# Side-chain changes in a minibinder designed against YgiN

The target was the quinol monooxygenase YgiN from an unclassified Mesorhizobium.

Target sequence: MMFIANLLARAETVDQVRDILIDLTRQTSAEPGAVSYHAAQSTSDPTHFNVVEQYRDHAAWESHMASPHVRDALSAFNYLLREPPAATAFEVFAEYMAAPADSRAI

Starting binder sequence: SLLDKLMKDLAAKVEAVLEANPDPEAKKEFESLKARFEGSDDRDEKFNLFIQVLQLHFKLKRAAQQ

All structures and outcomes were computed rather than measured, with the effect of each change inferred from a model's assessment of the predicted interface.

## Design 1: L2R+Q55K

L2R+Q55K greatly underperformed the starting binder, the initial reference, in silico. Binder L2, in helix 1, had rested against target E62 and A66, while binder Q55, in helix 3, had touched target P84 and hydrogen-bonded to the P85 backbone. Long cationic side chains may have suited neither site, but the variant could not be placed reliably.

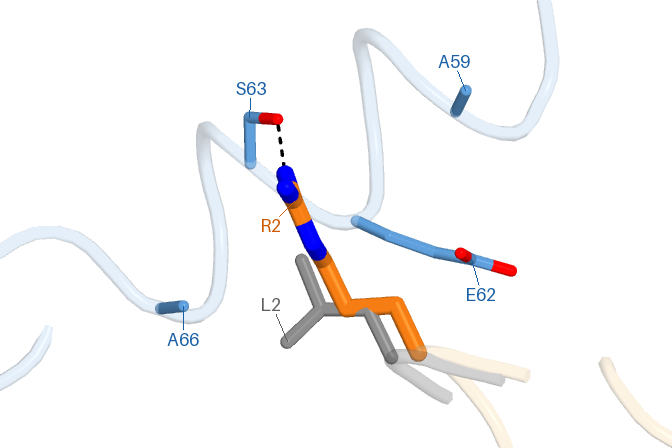
L2R is shown near target E62 and A66, with the old side chain gray, the new one orange and target residues blue. Only one of the repeated predictions is pictured each time, with dashes for its possible hydrogen bonds; the discussion ignores those that don't recur across predictions.

## Design 2: L3R+Q55H

With L3R+Q55H, the binder underperformed the reference by a wide margin. Binder L3 had lain against target W61 and E62, with a backbone hydrogen bond to the latter. Arginine introduced charge at this packing site, and histidine may have lacked glutamine's reach toward the target P85 backbone. No dependable pose emerged to test either idea.

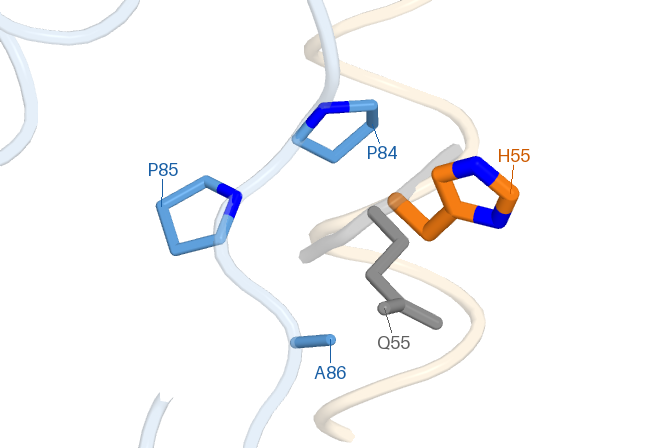
Q55H is shown beside target P84, P85 and A86.

## Design 3: F47W+F58T+R62W

The helix 3 changes F47W+F58T+R62W underperformed severely in silico. Binder F47 had contacted target F3, W61 and A89; binder F58 had covered target N78, L81 and E83 through P85; and binder R62 had hydrogen-bonded to the target L81 backbone. Threonine probably covered too little of that loop, and the tryptophans may have been too bulky, although the pose was uncertain.

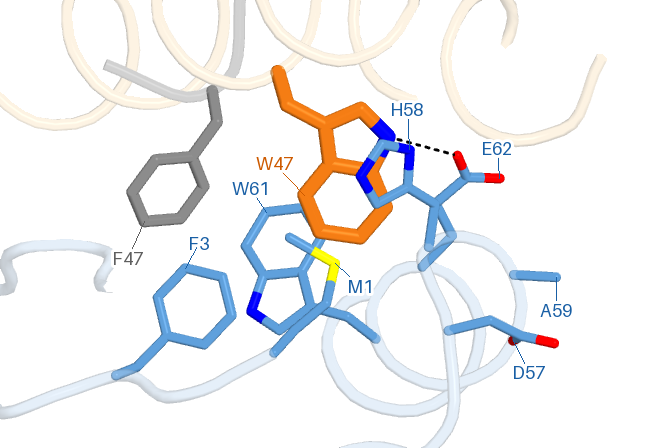
F47W appears among target F3, H58 and W61.

## Design 4: D9E+F47I

D9E+F47I greatly outperformed the reference in silico and replaced it. In helix 1, binder D9 had lacked a steady partner, whereas glutamate, one methylene longer, formed a salt bridge with target R71. Binder I47 still met target F3 and W61 but exchanged A89 for H58. Binder I51 also gained target F3, while binder L3 lost target W61. The new ion pair, a better aliphatic fit against the aromatic rings, or both could have accounted for the gain.

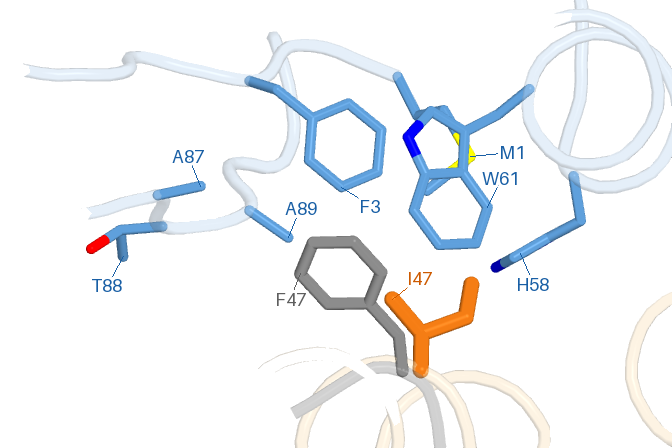
F47I is shown with target F3, H58, W61 and A89.

## Design 5: L6V+D44A+K59E

Combining L6V+D44A+K59E gave a design that underperformed heavily and had no reliable pose. Binder L6, in helix 1, had spanned target E62, M65 and A66. In helix 3, binder D44 had hydrogen-bonded to target H58, and binder K59 had leaned on target P84. Valine's shorter reach, alanine's lack of a polar group and the charge reversal were all plausible costs.

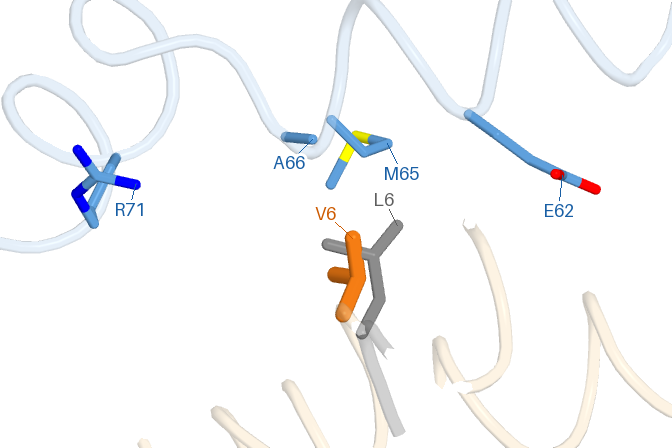
L6V appears beside target E62, M65 and A66.

## Design 6: D44K+F58Y

D44K+F58Y underperformed in silico. Binder K44 traded the hydrogen bond to target H58 for a salt bridge with target E91. Binder Y58 kept target P84 and P85 and reached L74, but gave up F77, N78, L81 and E83. Elsewhere, binder I47 gained target M1 and binder Q55 slipped off target P84. The added hydroxyl may have displaced the ring from a largely nonpolar seat.

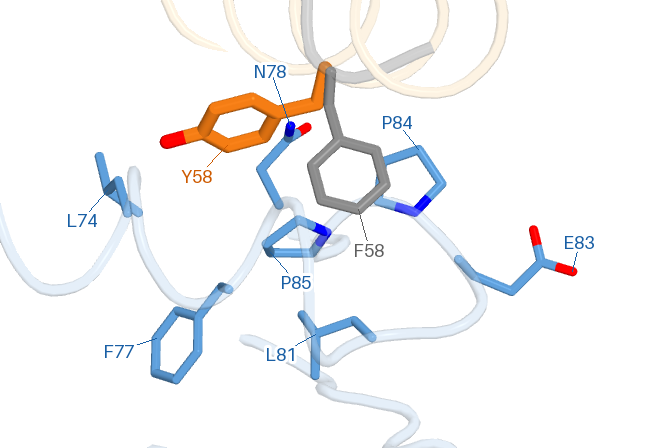
F58Y is shown among target L74, F77, N78, L81 and P84.

## Design 7: L6W+R43N

The pair L6W+R43N underperformed the reference by far. Binder L6 had fitted against target E62, M65 and A66, and binder R43, in helix 3, had touched target H58 and paired with E62. An indole may have been too large for that helical surface, and asparagine could not form a salt bridge, but without a trustworthy pose the cause stayed open.

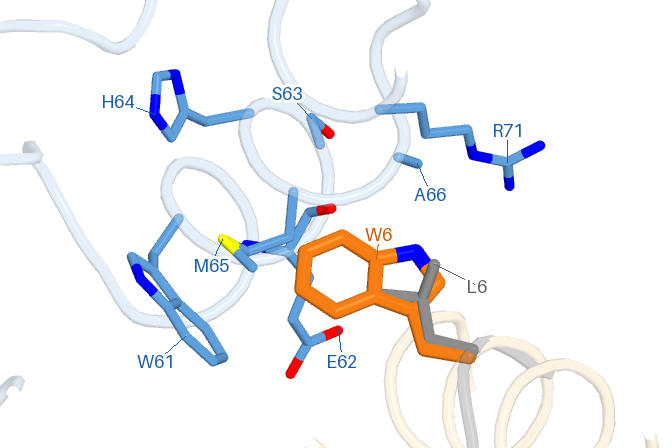
L6W, laid onto the earlier design's pose, is shown near target E62, M65 and A66.

## Design 8: R43N+I47Y

In silico, R43N+I47Y underperformed sharply, and its placement was unresolved. Binder I47 had nestled against target F3, H58 and W61, where a larger, polar-tipped ring might have fitted poorly. Because this design shared R43N with the previous one, that change could equally have contributed.

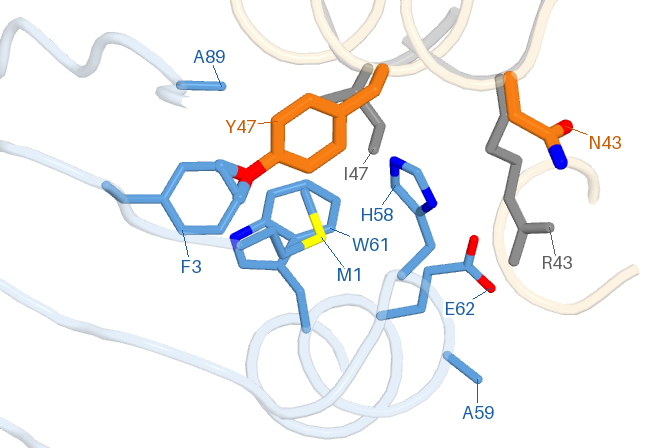
I47Y and R43N appear with target F3, H58, W61 and E62.

## Design 9: K13S+I51L+Q65R

K13S+I51L+Q65R outperformed the reference in silico and was carried forward. Binder L51, in the middle of helix 3, retained target F3 and A87 and added W61, perhaps because leucine branches farther from the backbone. Near the helix end, binder Q65 had only grazed target N78; arginine hydrogen-bonded to its side chain and backbone and lay against both N78 and Y79. Binder L54 also gained target L74. Binder position 13 had no lasting contact before or after, making the other changes the likelier contributors.

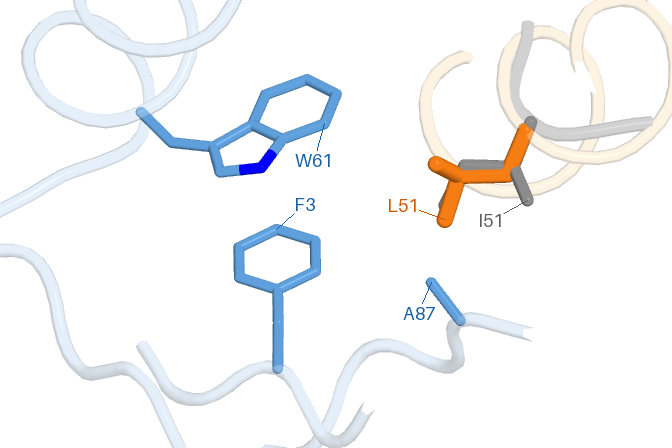
I51L is shown against target F3, W61 and A87.

## Design 10: L2S+L51Y

Against the new reference, L2S+L51Y underperformed. Binder S2 kept target E62 but no longer reached A66. Binder Y51 preserved leucine's partners and added a hydrogen bond to target W61, while binder R43 lost its salt bridge to target E62. The added bond apparently did not offset thinner packing in helix 1 or the cost of accommodating a ring.

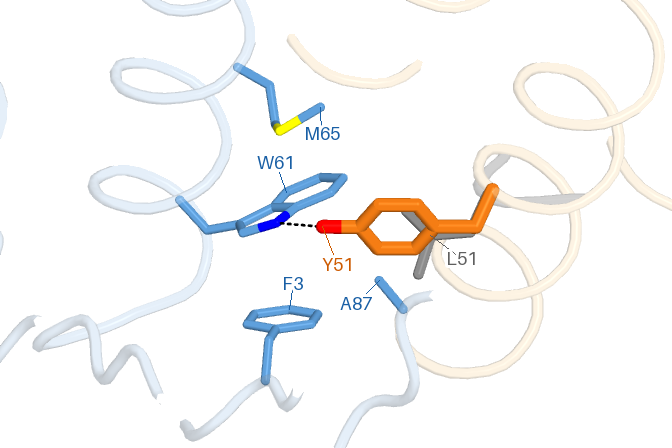
L51Y appears with target F3, W61, M65 and A87.

## Design 11: L6V+R43E

The design carrying L6V+R43E underperformed in silico. Binder V6 held only target A66, losing E62 and M65. Binder E43 still touched target H58 but put a negative charge beside target E62, where arginine had formed a salt bridge. Reduced packing and repulsion probably outweighed the new contacts of binder L2 with target S63 and binder F50 with target M65.

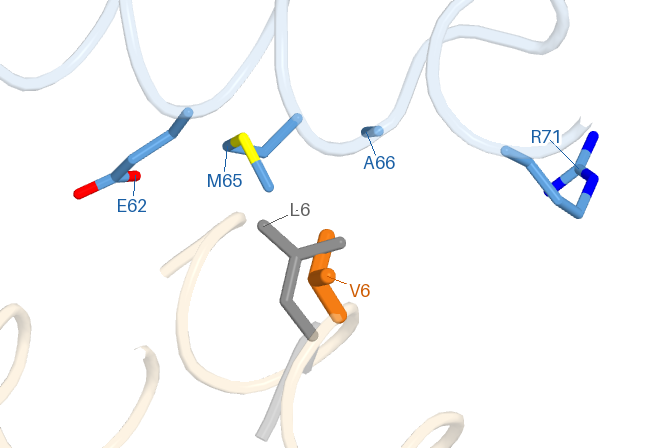
L6V is shown near target E62, M65, A66 and R71.

## Design 12: R43L+Q55F

R43L+Q55F underperformed drastically, yielding no credible arrangement of the complex. Leucine could not reproduce the ion pair between binder R43 and target E62, nor could phenylalanine supply the hydrogen bond from binder Q55 to the target P85 backbone. Proline's backbone offers only an acceptor, so this site plausibly favored a well-placed donor.

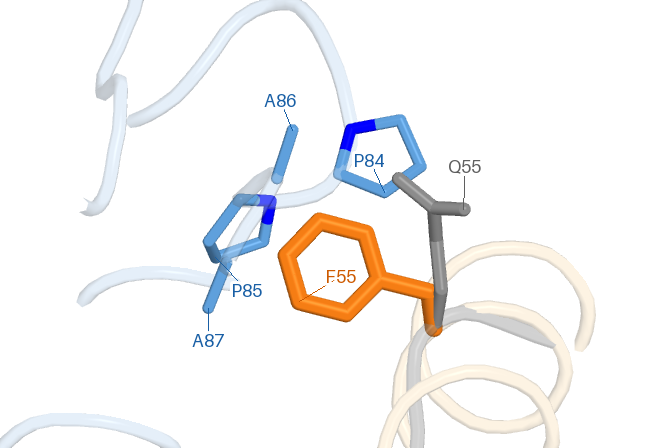
Q55F, laid onto the earlier design's pose, appears beside target P84 through A87.

## Design 13: L54K+R65Y

With L54K+R65Y, the binder greatly underperformed in silico. Binder L54, in helix 3, had met target L74, whereas lysine lay against target M65 instead. Binder Y65 stayed on target Y79 but lost arginine's packing and hydrogen bonds with N78. Both a charge amid nonpolar neighbors and the missing polar anchor may have mattered.

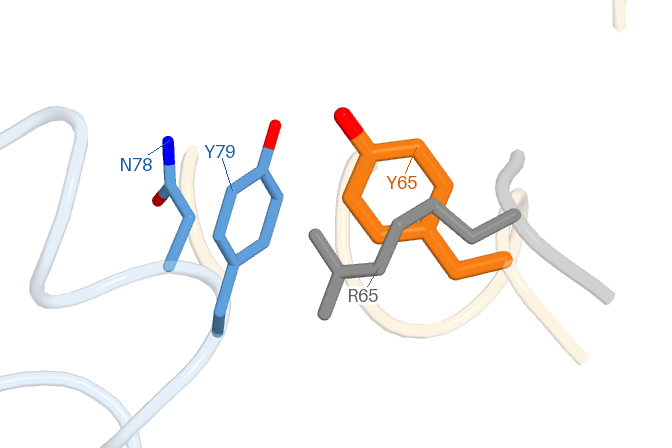
R65Y is shown with target N78 and Y79.

## Design 14: L6V+F58M+R65Q

L6V+F58M+R65Q underperformed by a large margin. Binder V6 again reached only target A66, and binder Q65 merely brushed target N78. Binder M58 contacted target L74, F77, P84 and P85 but relinquished N78, L81 and E83. Binder K59 also left target P84, although binder L2 gained target S63. The result probably reflected simultaneous losses on both contacting helices.

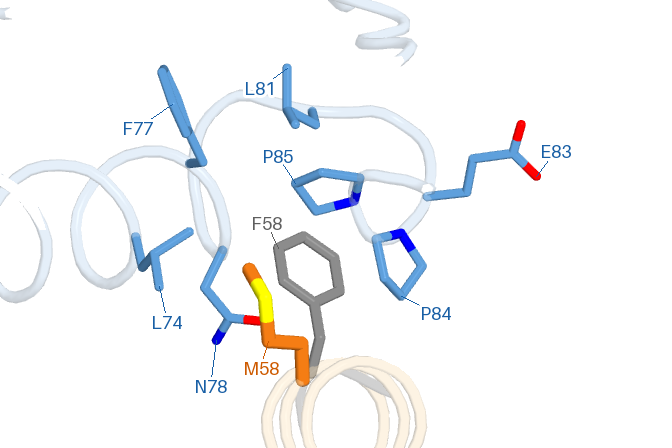
F58M appears among target L74, F77, N78, P84 and P85.

## Design 15: A26G+L60V

A26G+L60V outperformed the reference in silico and took its place. Neither binder position 26, in helix 2, nor position 60, in helix 3, steadily touched the target before or after, and binder L54 lost its contact with target L74. The contacts did not explain the improvement.

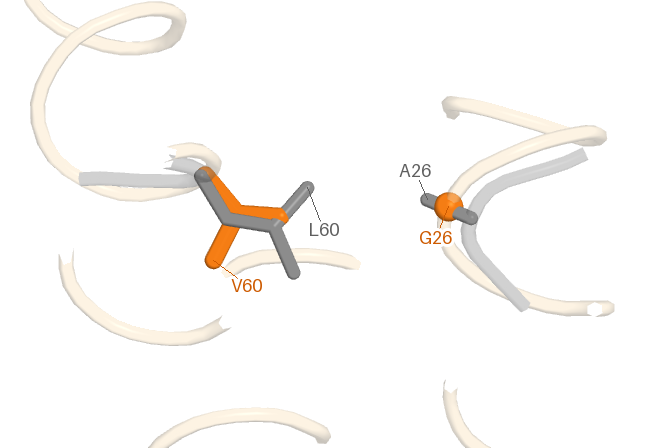
A26G and L60V are shown with no target residue close enough to be drawn.

## Design 16: R43A+K61A+R62M

The helix 3 changes R43A+K61A+R62M outperformed the reference in silico and were kept. Binder R43 had by then been hydrogen-bonded to target H58, and binder K61 had rested on target N78; the alanines scarcely reached either. Binder R62 had hydrogen-bonded to the backbone of target L81 and R82, whereas methionine settled against target N78, L81, E83 and P84.

Neighboring contacts shifted too. Binder L51 gained target T88, binder L54 regained target L74, and binder Q55 moved its packing from target P84 to P85. Binder F58 lost target L81 and its backbone hydrogen bond to N78. A flexible nonpolar side chain may have suited the loop better than arginine, although no change was isolated. Binder R43 was evidently dispensable in this setting.

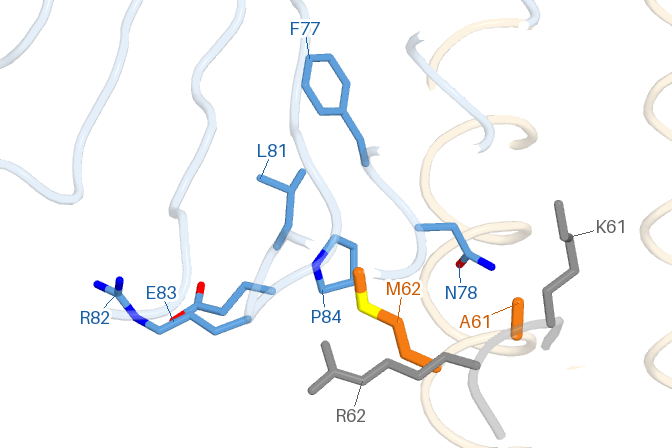
R62M and K61A are shown near target N78, L81, R82, E83 and P84.

## Design 17: L2F+L6F+F58A

L2F+L6F+F58A underperformed severely in silico. Despite their size, the helix 1 phenylalanines reached less of the target: binder F2 kept only target E62, and binder F6 only target A66. Binder A58 retained target P84 and P85 but lost L74, F77 and N78. Rigid rings seemed to fit the first site poorly, while a methyl group probably underfilled the second.

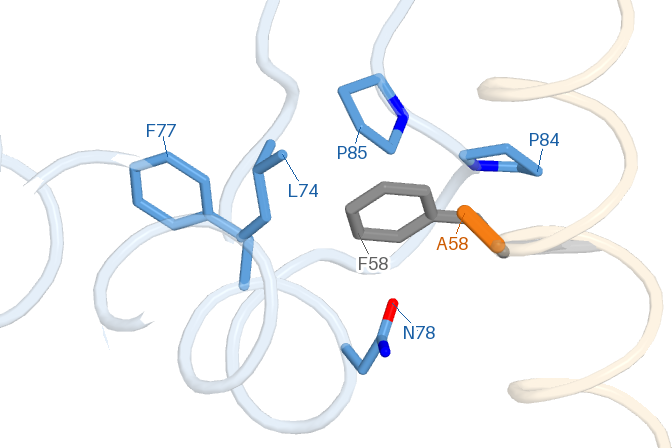
F58A appears with target L74, F77, N78, P84 and P85.

## Design 18: Q55Y+F58S

The binder bearing Q55Y+F58S greatly underperformed the reference and could not be positioned with confidence. Binder Q55 had hydrogen-bonded to the target P85 backbone and touched P85 and A86, next to the patch covered by binder F58. Replacing both the amide and the ring probably undermined this part of the interface.

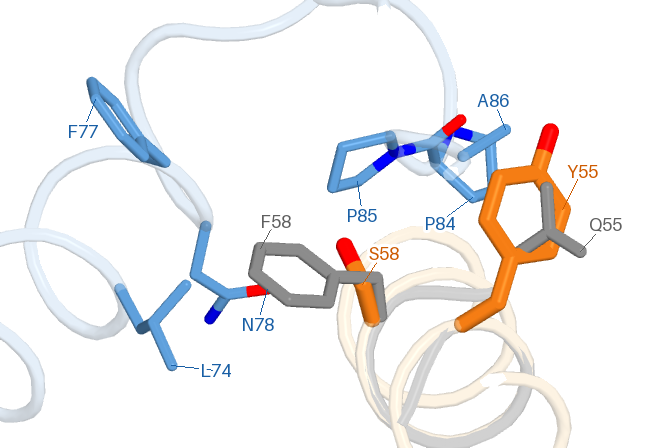
Q55Y and F58S, laid onto the earlier design's pose, are shown near target L74, F77, P85 and A86.

## The resulting binder

Design 16 was the best overall and far outperformed the starting binder in silico, with a confidently predicted interface. It carried D9E+K13S+A26G+R43A+F47I+I51L+L60V+K61A+R62M+Q65R.

Final sequence: SLLDKLMKELAASVEAVLEANPDPEGKKEFESLKARFEGSDDADEKINLFLQVLQLHFKVAMAARQ

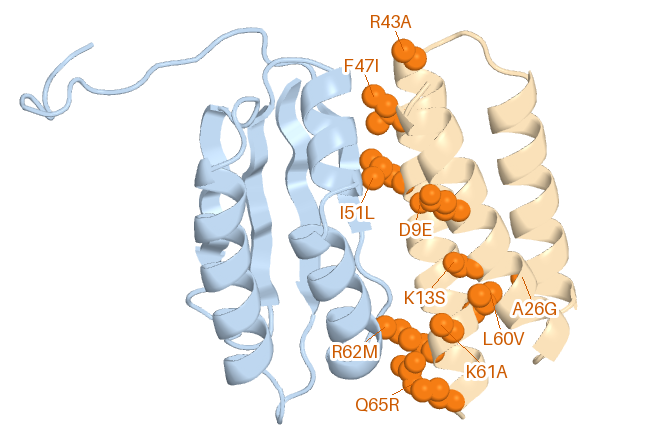
The final complex is shown with the target pale blue, the binder pale orange and side chains that differ from the start as orange spheres.

## What the predictions favored

Because changes always came in groups, preferences at single positions remained inferences. In binder helix 1, the predictions favored leucines at 2, 3 and 6 against the target helix spanning W61 to A66, with glutamate at 9 reaching target R71.

Helix 3 carried most of the interface. Aliphatic binder I47 and L51 suited target F3 and W61, beside binder F50 on target W61 and M65. Nonpolar binder L54, F58 and M62 covered the target surface from L74 to P85. Hydrogen bonds flanked this packing, from binder D44 to target H58, binder Q55 to the target P85 backbone and binder R65 to the target N78 backbone.

The predictions disfavored designs with valine or aromatic rings at binder position 6, tryptophan or tyrosine at 47, tyrosine at 51, lysine at 54, or an acid at 43 facing target E62. Every design that replaced binder Q55, F58 or, once introduced, R65 underperformed. Overall, close nonpolar fit bordered by well-placed polar groups appeared to serve better than added bulk.